Researcher: The target is hemerythrin from Betaproteobacteria: MRKNTTLVIWQDSYALGLEEIDHQHKMLFDIMNRLWVAILDHAEGRRLANILEDLERYTVLHFTEEETFMRSIDYPDFDGHVAYHRKFVRKLMEEKEAAHAGRTVSLELIHFLRDWLVNHILVEDKRYAAQFRSEKRSSSLLGRFFARLR

The starting design is a minibinder: NVEEKIEFRFMAYIRINILERMLKEVEERKKSGKASKEEIKELDKLEKILKREIKEAKNAIKQ

The predicted pose of the binder on its target:
Amino acid sequence: MRKNTTLVIWQDSYALGLEEIDHQHKMLFDIMNRLWVAILDHAEGRRLANILEDLERYTVLHFTEEETFMRSIDYPDFDGHVAYHRKFVRKLMEEKEAAHAGRTVSLELIHFLRDWLVNHILVEDKRYAAQFRSEKRSSSLLGRFFARLR
Amino acid sequence: NVEEKIEFRFMAYIRINILERMLKEVEERKKSGKASKEEIKELDKLEKILKREIKEAKNAIKQ
Repeated sequence: MRKNTTLVIWQDSYALGLEEIDHQHKMLFDIMNRLWVAILDHAEGRRLANILEDLERYTVLHFTEEETFMRSIDYPDFDGHVAYHRKFVRKLMEEKEAAHAGRTVSLELIHFLRDWLVNHILVEDKRYAAQFRSEKRSSSLLGRFFARLR
Repeated sequence: NVEEKIEFRFMAYIRINILERMLKEVEERKKSGKASKEEIKELDKLEKILKREIKEAKNAIKQ
């Protein structure tokens, strides 16, 4: 029995240097790995839907905190970044509803979600983090404050 | 269409809850007396952002 039970592994290259945000990205990876294992185990739609709901709720939490951070630094491309967030949450909602209706979660879907999240971190999140760092505030209270939300 | 409105409101309530938790933490940090003058300015800005976002999110639910 040699199952690859890990869809996504945290890499240091994913770090933005914002402790709370980086932690939340790791938590998202953990939830996605739970979904992956459930798919490999041919879990029933109810179990899949429950994990998708966990992913959806944590994603909304994470995006809310991230968007608040971006507003606090006056990030110029805030609207564009938020649009990506809203599209992803909408996709999660649709897949949760499909799972509730008894449809299986395909391997194509879980690979899409992983690829989207990793690319979003490496491209879009790195952009706002780089702007924050260039303003020489990377170790400021804002960074430490967002580390205290759990 | 009705289902979409229900899910939108559900997501908005989650978002409001998170924003209110952050606002509480900002208020507690300001009251602690441990923040420097510069840190208080950062907290004041964040407080204004959070209060505005909460108000807008609650108004959006009504529509």

Modeller: Every structure and outcome here is computed, and none is a measurement.

Researcher: Round 1 changes the binder's phenylalanine 10 to glutamine and arginine 21 to serine. Is that predicted to strengthen or weaken the complex?

Modeller: Neither, so the starting design remains the running best. Binder Phe10 rests against target Arg57, whereas glutamine only grazes target Lys96. Neither side chain at 21 holds a steady contact. The aromatic ring seems dispensable.

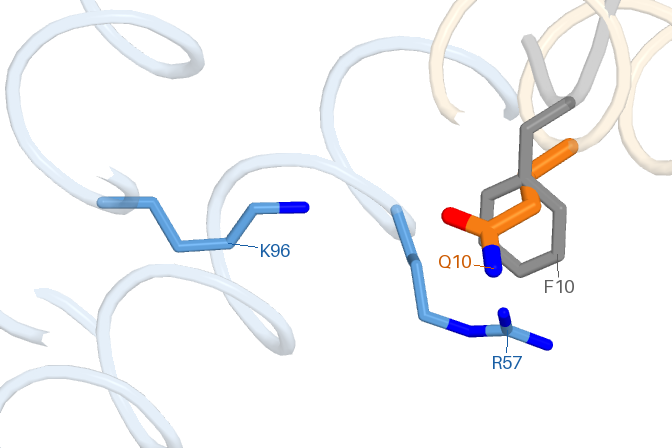
Phenylalanine 10 to glutamine beside target Arg57 and Lys96, with the old side chain gray, the new one orange and target residues blue. These views use one predicted model apiece and draw its polar contacts as dashes; some don't hold up in repeat predictions, and the text doesn't count them.

Researcher: Tell me if glutamate 53 to leucine compromises predicted binding.

Modeller: Yes, it does, and the edit is dropped. In the binder's second helix, Glu53 lies against target Arg71 and forms a salt bridge with it. Leucine touches target Thr68 instead, which apparently cannot replace the charge pair.

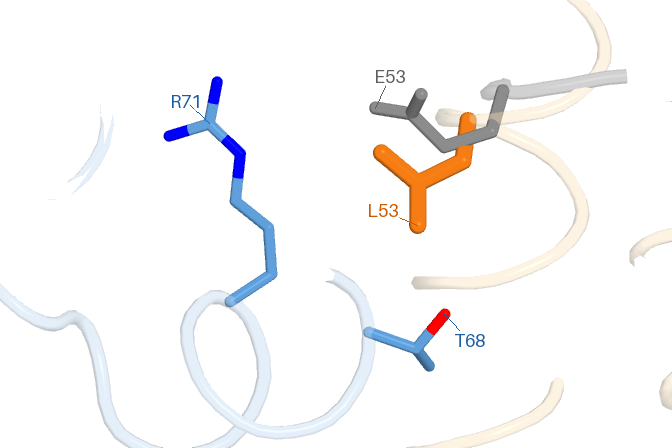
Glutamate 53 to leucine, with target Thr68 and Arg71.

Researcher: What is the net effect of glutamate 25 to isoleucine with lysine 45 to glutamate?

Modeller: Essentially none is predicted, so neither is kept. Binder position 25 retains target Leu149 but loses Phe145. Position 45 gives up a salt bridge to target Asp74 and a hydrogen bond to the Ser72 backbone, and meets Leu141. The binder shifts, and its Glu4 pairs with target Arg90, perhaps compensating.

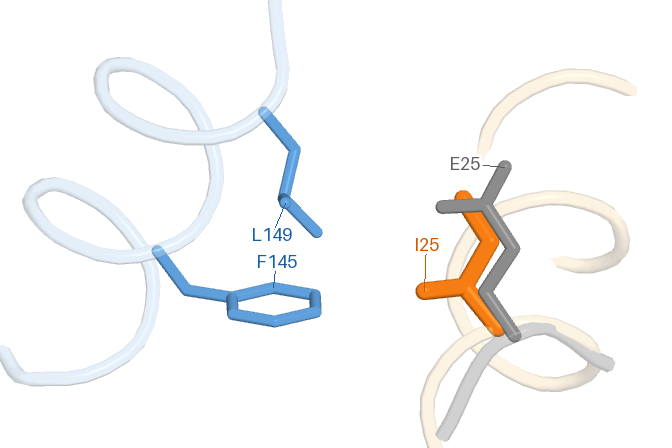
Glutamate 25 to isoleucine near target Phe145 and Leu149, with the old binder laid onto the new pose.

Researcher: Is phenylalanine 8 to methionine with methionine 11 to leucine an improvement on the running best?

Modeller: Yes, a predicted improvement, and both carry forward. In the binder's first helix, Phe8 has no steady contact, but flexible Met8 reaches target Met93, as Glu4 now does. Position 11 keeps target Glu56 and loses Val60. The new nonpolar contact may help, though the edits aren't separated.

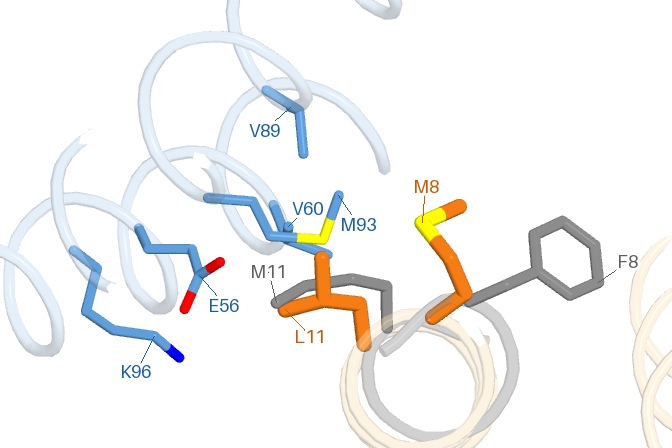
Methionine 11 to leucine and phenylalanine 8 to methionine, with target Glu56, Val60 and Met93.

Researcher: Classify binding after arginine 15 to tyrosine and glutamate 42 to leucine: increased, decreased or unchanged?

Modeller: Sharply decreased in the prediction, so both are discarded. Beforehand, binder Arg15 sits on target Thr64, and Glu42 brushes target Leu141 and Leu142. The variant has no reliable placement, so its contacts cannot tell us why.

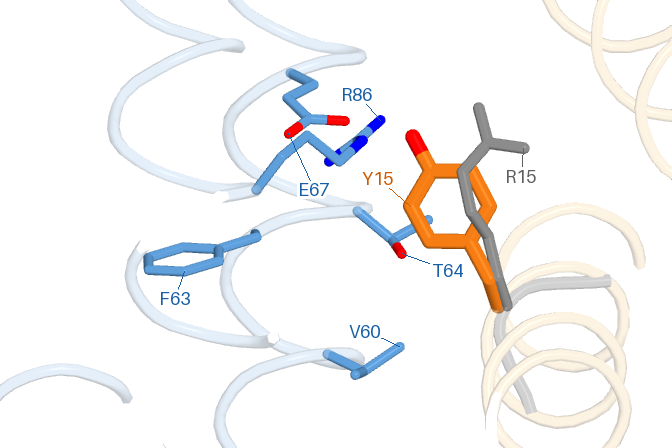
Arginine 15 to tyrosine near target Thr64 and Arg86, with the variant laid onto the earlier design's pose.

Researcher: Do phenylalanine 10 to tyrosine and glutamate 42 to lysine strengthen or weaken the complex?

Modeller: Neither, by prediction, and the running best stands. Binder Tyr10 trades packing against target Arg57 for hydrogen bonds to it and target Glu53. Lys42 bonds to the backbone of target Ser138, while binder Glu39 loses its salt bridge to target Arg144. Extra hydrogen bonds need not add up to a gain.

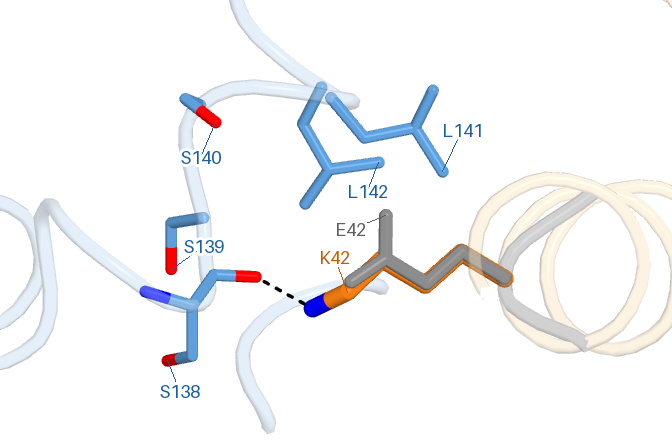
Glutamate 42 to lysine, with target Ser138, Leu141 and Leu142.

Researcher: Tell me if phenylalanine 10 to tryptophan with glutamate 25 to aspartate compromises binding.

Modeller: No, predicted binding is intact but no better, so neither stays. The larger ring at binder position 10 still lies on target Arg57. Position 25 exchanges a faint touch on target Phe145 for contact with Leu149.

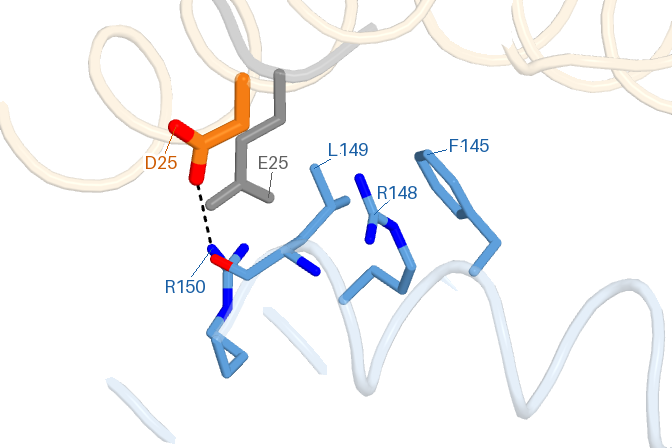
Glutamate 25 to aspartate, with target Phe145 and Leu149.

Researcher: What is the net effect of arginine 29 to glutamine with glutamate 39 to glycine?

Modeller: A net gain in predicted binding, making this the running best. Binder Arg29 has no steady contact, while Gln29 meets target Phe145. Gly39 loses the bridge to target Arg144 and most contact with Leu141, but binder Glu25 and Glu42 pair with target Arg150 and Arg137. Removing a positive charge near this arginine-rich stretch may help, though neither edit is tested alone.

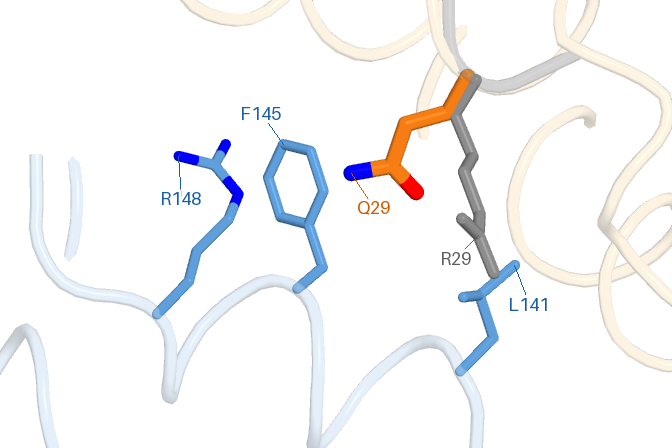
Arginine 29 to glutamine, with target Leu141, Phe145 and Arg148.

Researcher: Does isoleucine 14 to lysine with leucine 46 to phenylalanine improve on the running best?

Modeller: No, it is a large predicted step backward, and is dropped. Binder position 14 leaves target Arg57 and Val60 to pair with Glu56, near the like charge of Lys96. Phe46 adds target Thr68 and Leu142 to leucine's Phe145 and Phe146, yet binder Glu7 loses its bridge to target Lys96. Either the new charge or the bulkier ring could be responsible.

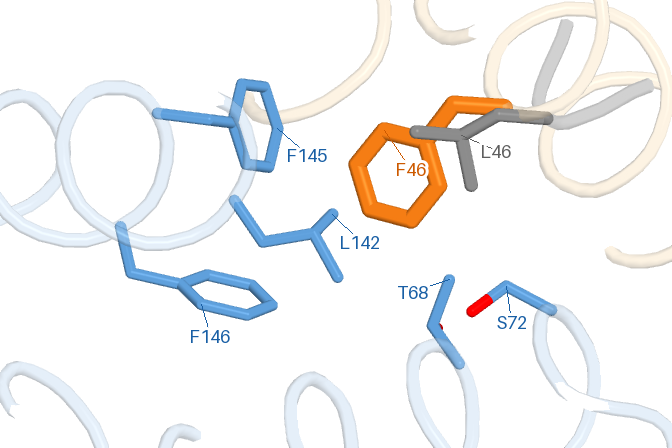
Leucine 46 to phenylalanine, with target Thr68, Leu142, Phe145 and Phe146.

Researcher: Classify the effect of glutamate 42 to valine on binding.

Modeller: Increased, as modelled, and it carries forward. Binder Glu42 pairs with target Arg137 and hydrogen-bonds to Ser140 and the backbone of Leu141 and Leu142. Valine gives that up and nestles against those two leucines. A compact nonpolar side chain probably suits them, and avoids the cost of stripping water from a charge.

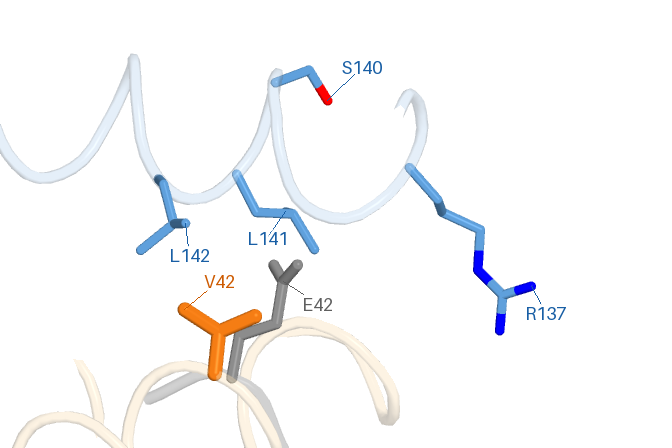
Glutamate 42 to valine, with target Arg137, Ser140, Leu141 and Leu142.

Researcher: Do valine 42 to asparagine and leucine 43 to methionine strengthen or weaken the complex?

Modeller: They weaken it greatly in the prediction, so Val42 and Leu43 stay. Polar Asn42 loses target Leu142 and scarcely reaches Leu141, while binder position 43 moves from target Phe145 to Leu141. Poorer coverage of this hydrophobic patch is a plausible cause.

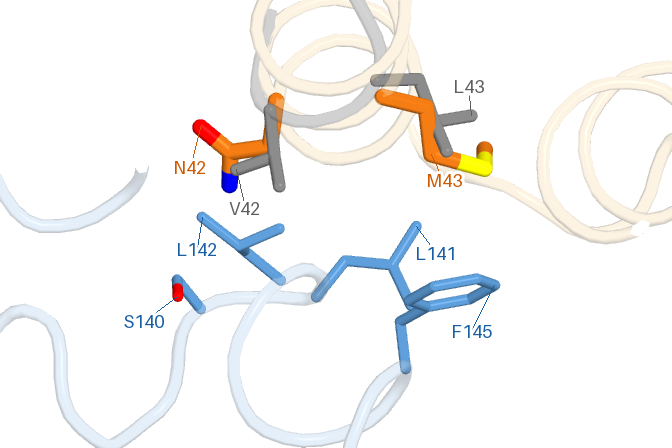
Valine 42 to asparagine and leucine 43 to methionine, with target Leu141, Leu142 and Phe145.

Researcher: Tell me if glutamate 25 to arginine with glutamate 38 to lysine compromises binding.

Modeller: Yes, predicted binding suffers, and both are dropped. Binder Arg25 bonds to the backbone of target Phe145 but loses Leu149 and the salt bridge to Arg148. Glu38 rests against target Arg137, where lysine brings like charges together. This positive region seems to disfavor more positive charge.

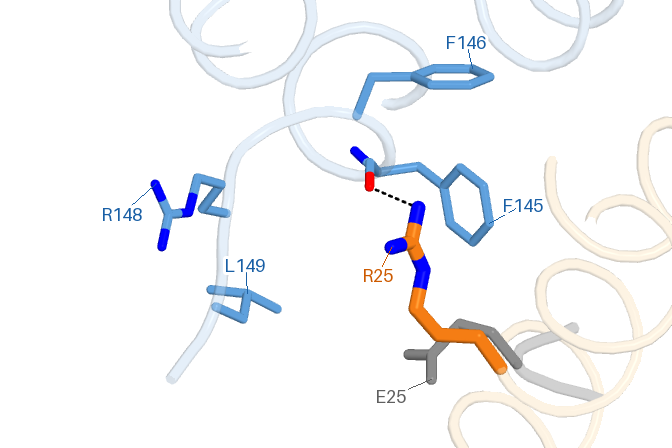
Glutamate 25 to arginine, with target Phe145, Arg148 and Leu149.

Researcher: What is the net effect of glutamate 38 to alanine with isoleucine 49 to valine?

Modeller: A large predicted loss, so neither is kept. Binder Ala38 no longer reaches target Arg137. Val49 keeps target Arg71 but loses Ser72, and binder Lys45 loses its hydrogen bond there too. Either shortening could loosen the second helix's fit.

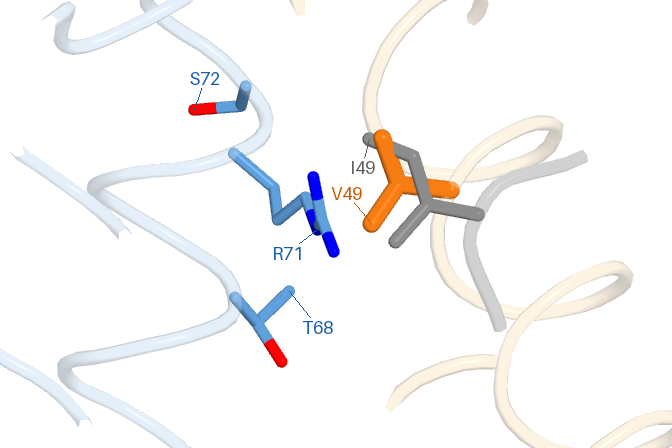
Isoleucine 49 to valine, with target Arg71 and Ser72.

Researcher: Is glutamate 7 to glutamine an improvement on the running best?

Modeller: No, they are predicted to be roughly equal, so Glu7 stays. Binder Gln7 keeps target Met93 and replaces the salt bridge to Lys96 with a hydrogen bond. It also removes repulsion from target Glu56 and Glu97, so the effects may cancel.

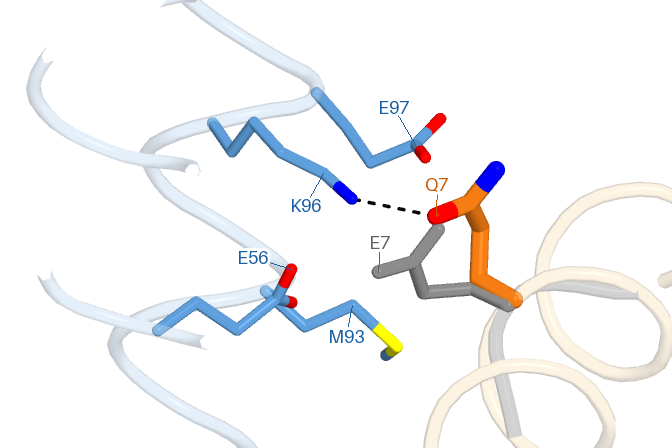
Glutamate 7 to glutamine, with target Glu56, Met93, Lys96 and Glu97.

Researcher: Classify the effect of phenylalanine 10 to glutamate with isoleucine 14 to methionine.

Modeller: Predicted binding is about unchanged, as is the running best. Binder Glu10 loses target Arg57 and finds no steady partner. Met14 covers target Arg57 and Val60 as isoleucine does, suggesting that another nonpolar side chain can serve there.

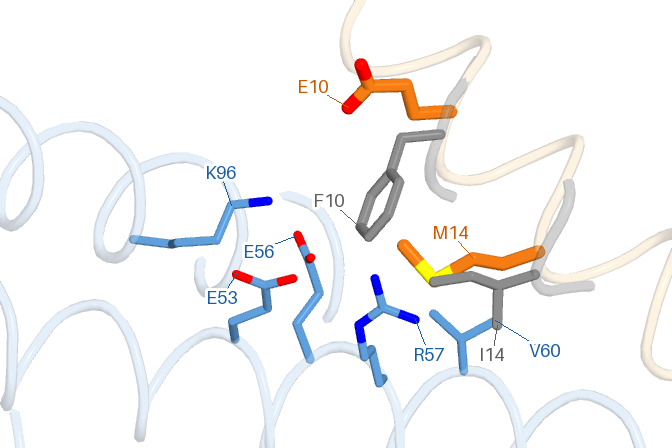
Isoleucine 14 to methionine and phenylalanine 10 to glutamate, with target Arg57 and Val60.

Researcher: Do glutamate 38 to leucine and isoleucine 49 to valine strengthen or weaken the complex?

Modeller: They weaken the modelled complex, and are discarded. Binder Leu38 keeps target Arg137 and adds Leu141, which may explain why the loss is milder than with alanine. Val49 again loses target Ser72, as does the hydrogen bond from binder Lys45. That repetition casts suspicion on valine without isolating it.

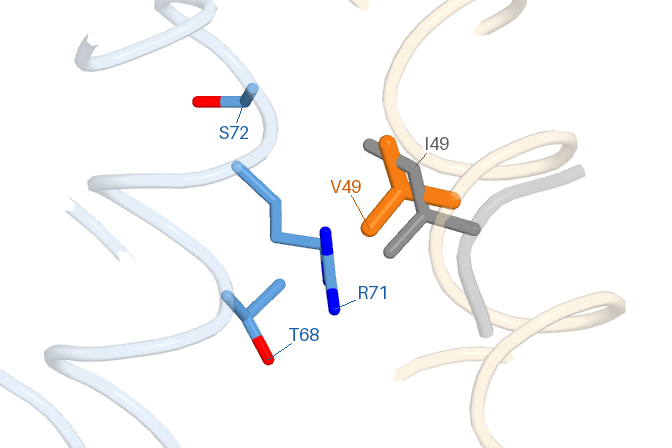
Isoleucine 49 to valine, with target Thr68, Arg71 and Ser72.

Researcher: Tell me if leucine 11 to alanine with isoleucine 49 to serine compromises binding.

Modeller: Yes, severely in the prediction, and neither stays. Binder Ala11 loses target Glu56 and only skims Val60. Ser49 loses target Ser72 and hardly meets Arg71. Binder Met8 also leaves target Met93. The smaller side chains probably leave both helices underpacked.

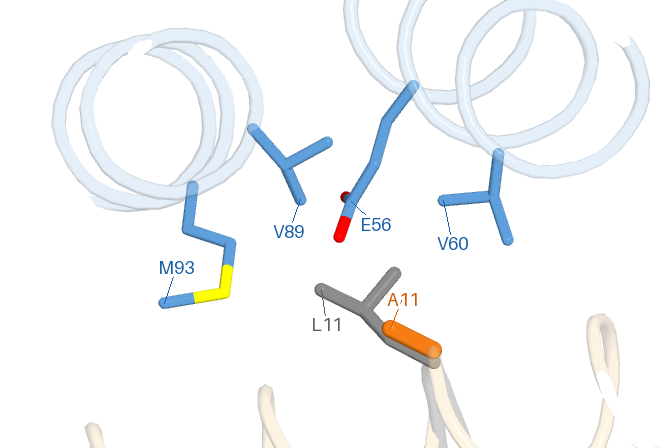
Leucine 11 to alanine, with target Glu56, Val60 and Met93.

Researcher: What is the net effect of arginine 15 to glutamine?

Modeller: A predicted net loss, so Arg15 stays. Binder Gln15 still touches target Thr64 and removes a like charge near Arg86, so its own contacts don't explain the result. Binder Ile18 does lose target Val60, and Met22 loses Thr64, hinting at altered packing nearby.

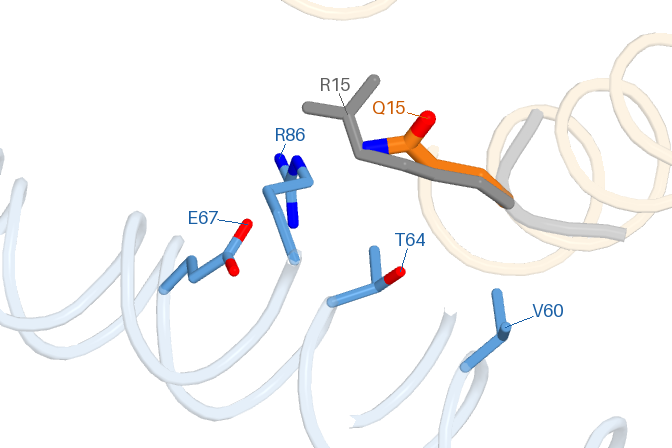
Arginine 15 to glutamine, with target Val60, Thr64 and Arg86.

Researcher: Which design is best overall?

Modeller: The one from round 10, with a confidently modelled interface and far better predicted binding than the start. It carries phenylalanine 8 to methionine, methionine 11 to leucine, arginine 29 to glutamine, glutamate 39 to glycine and glutamate 42 to valine.

Its sequence is: NVEEKIEMRFLAYIRINILERMLKEVEEQKKSGKASKEGIKVLDKLEKILKREIKEAKNAIKQ

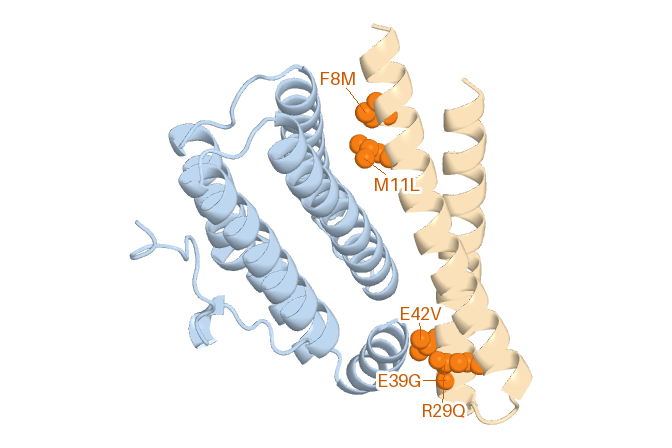
The whole final complex, with the target pale blue, the binder pale orange and side chains that differ from the start as orange spheres.

Researcher: What does this target want from a binder?

Modeller: The predictions favor nonpolar side chains along both helices. On the first, binder Met8 meets target Met93, and Leu11, Ile14, Ile18 and Met22 cover the target from Glu56 to Thr68. On the second, binder Val42, Leu43 and Leu46 cover target Leu141, Leu142 and Phe145, while Ile49 spans Arg71 and Ser72. Single edits support valine over glutamate at 42, arginine over glutamine at 15, and glutamate over leucine at 53, opposite target Arg71. Binder position 10 is permissive, and position 7 accepts glutamine.

On the less certain evidence of paired edits, the predictions favor avoiding smaller side chains at binder positions 11 and 49, lysine at 14 with phenylalanine at 46, asparagine at 42 with methionine at 43, and positive charges at 25 and 38, which face target Arg148 and Arg137.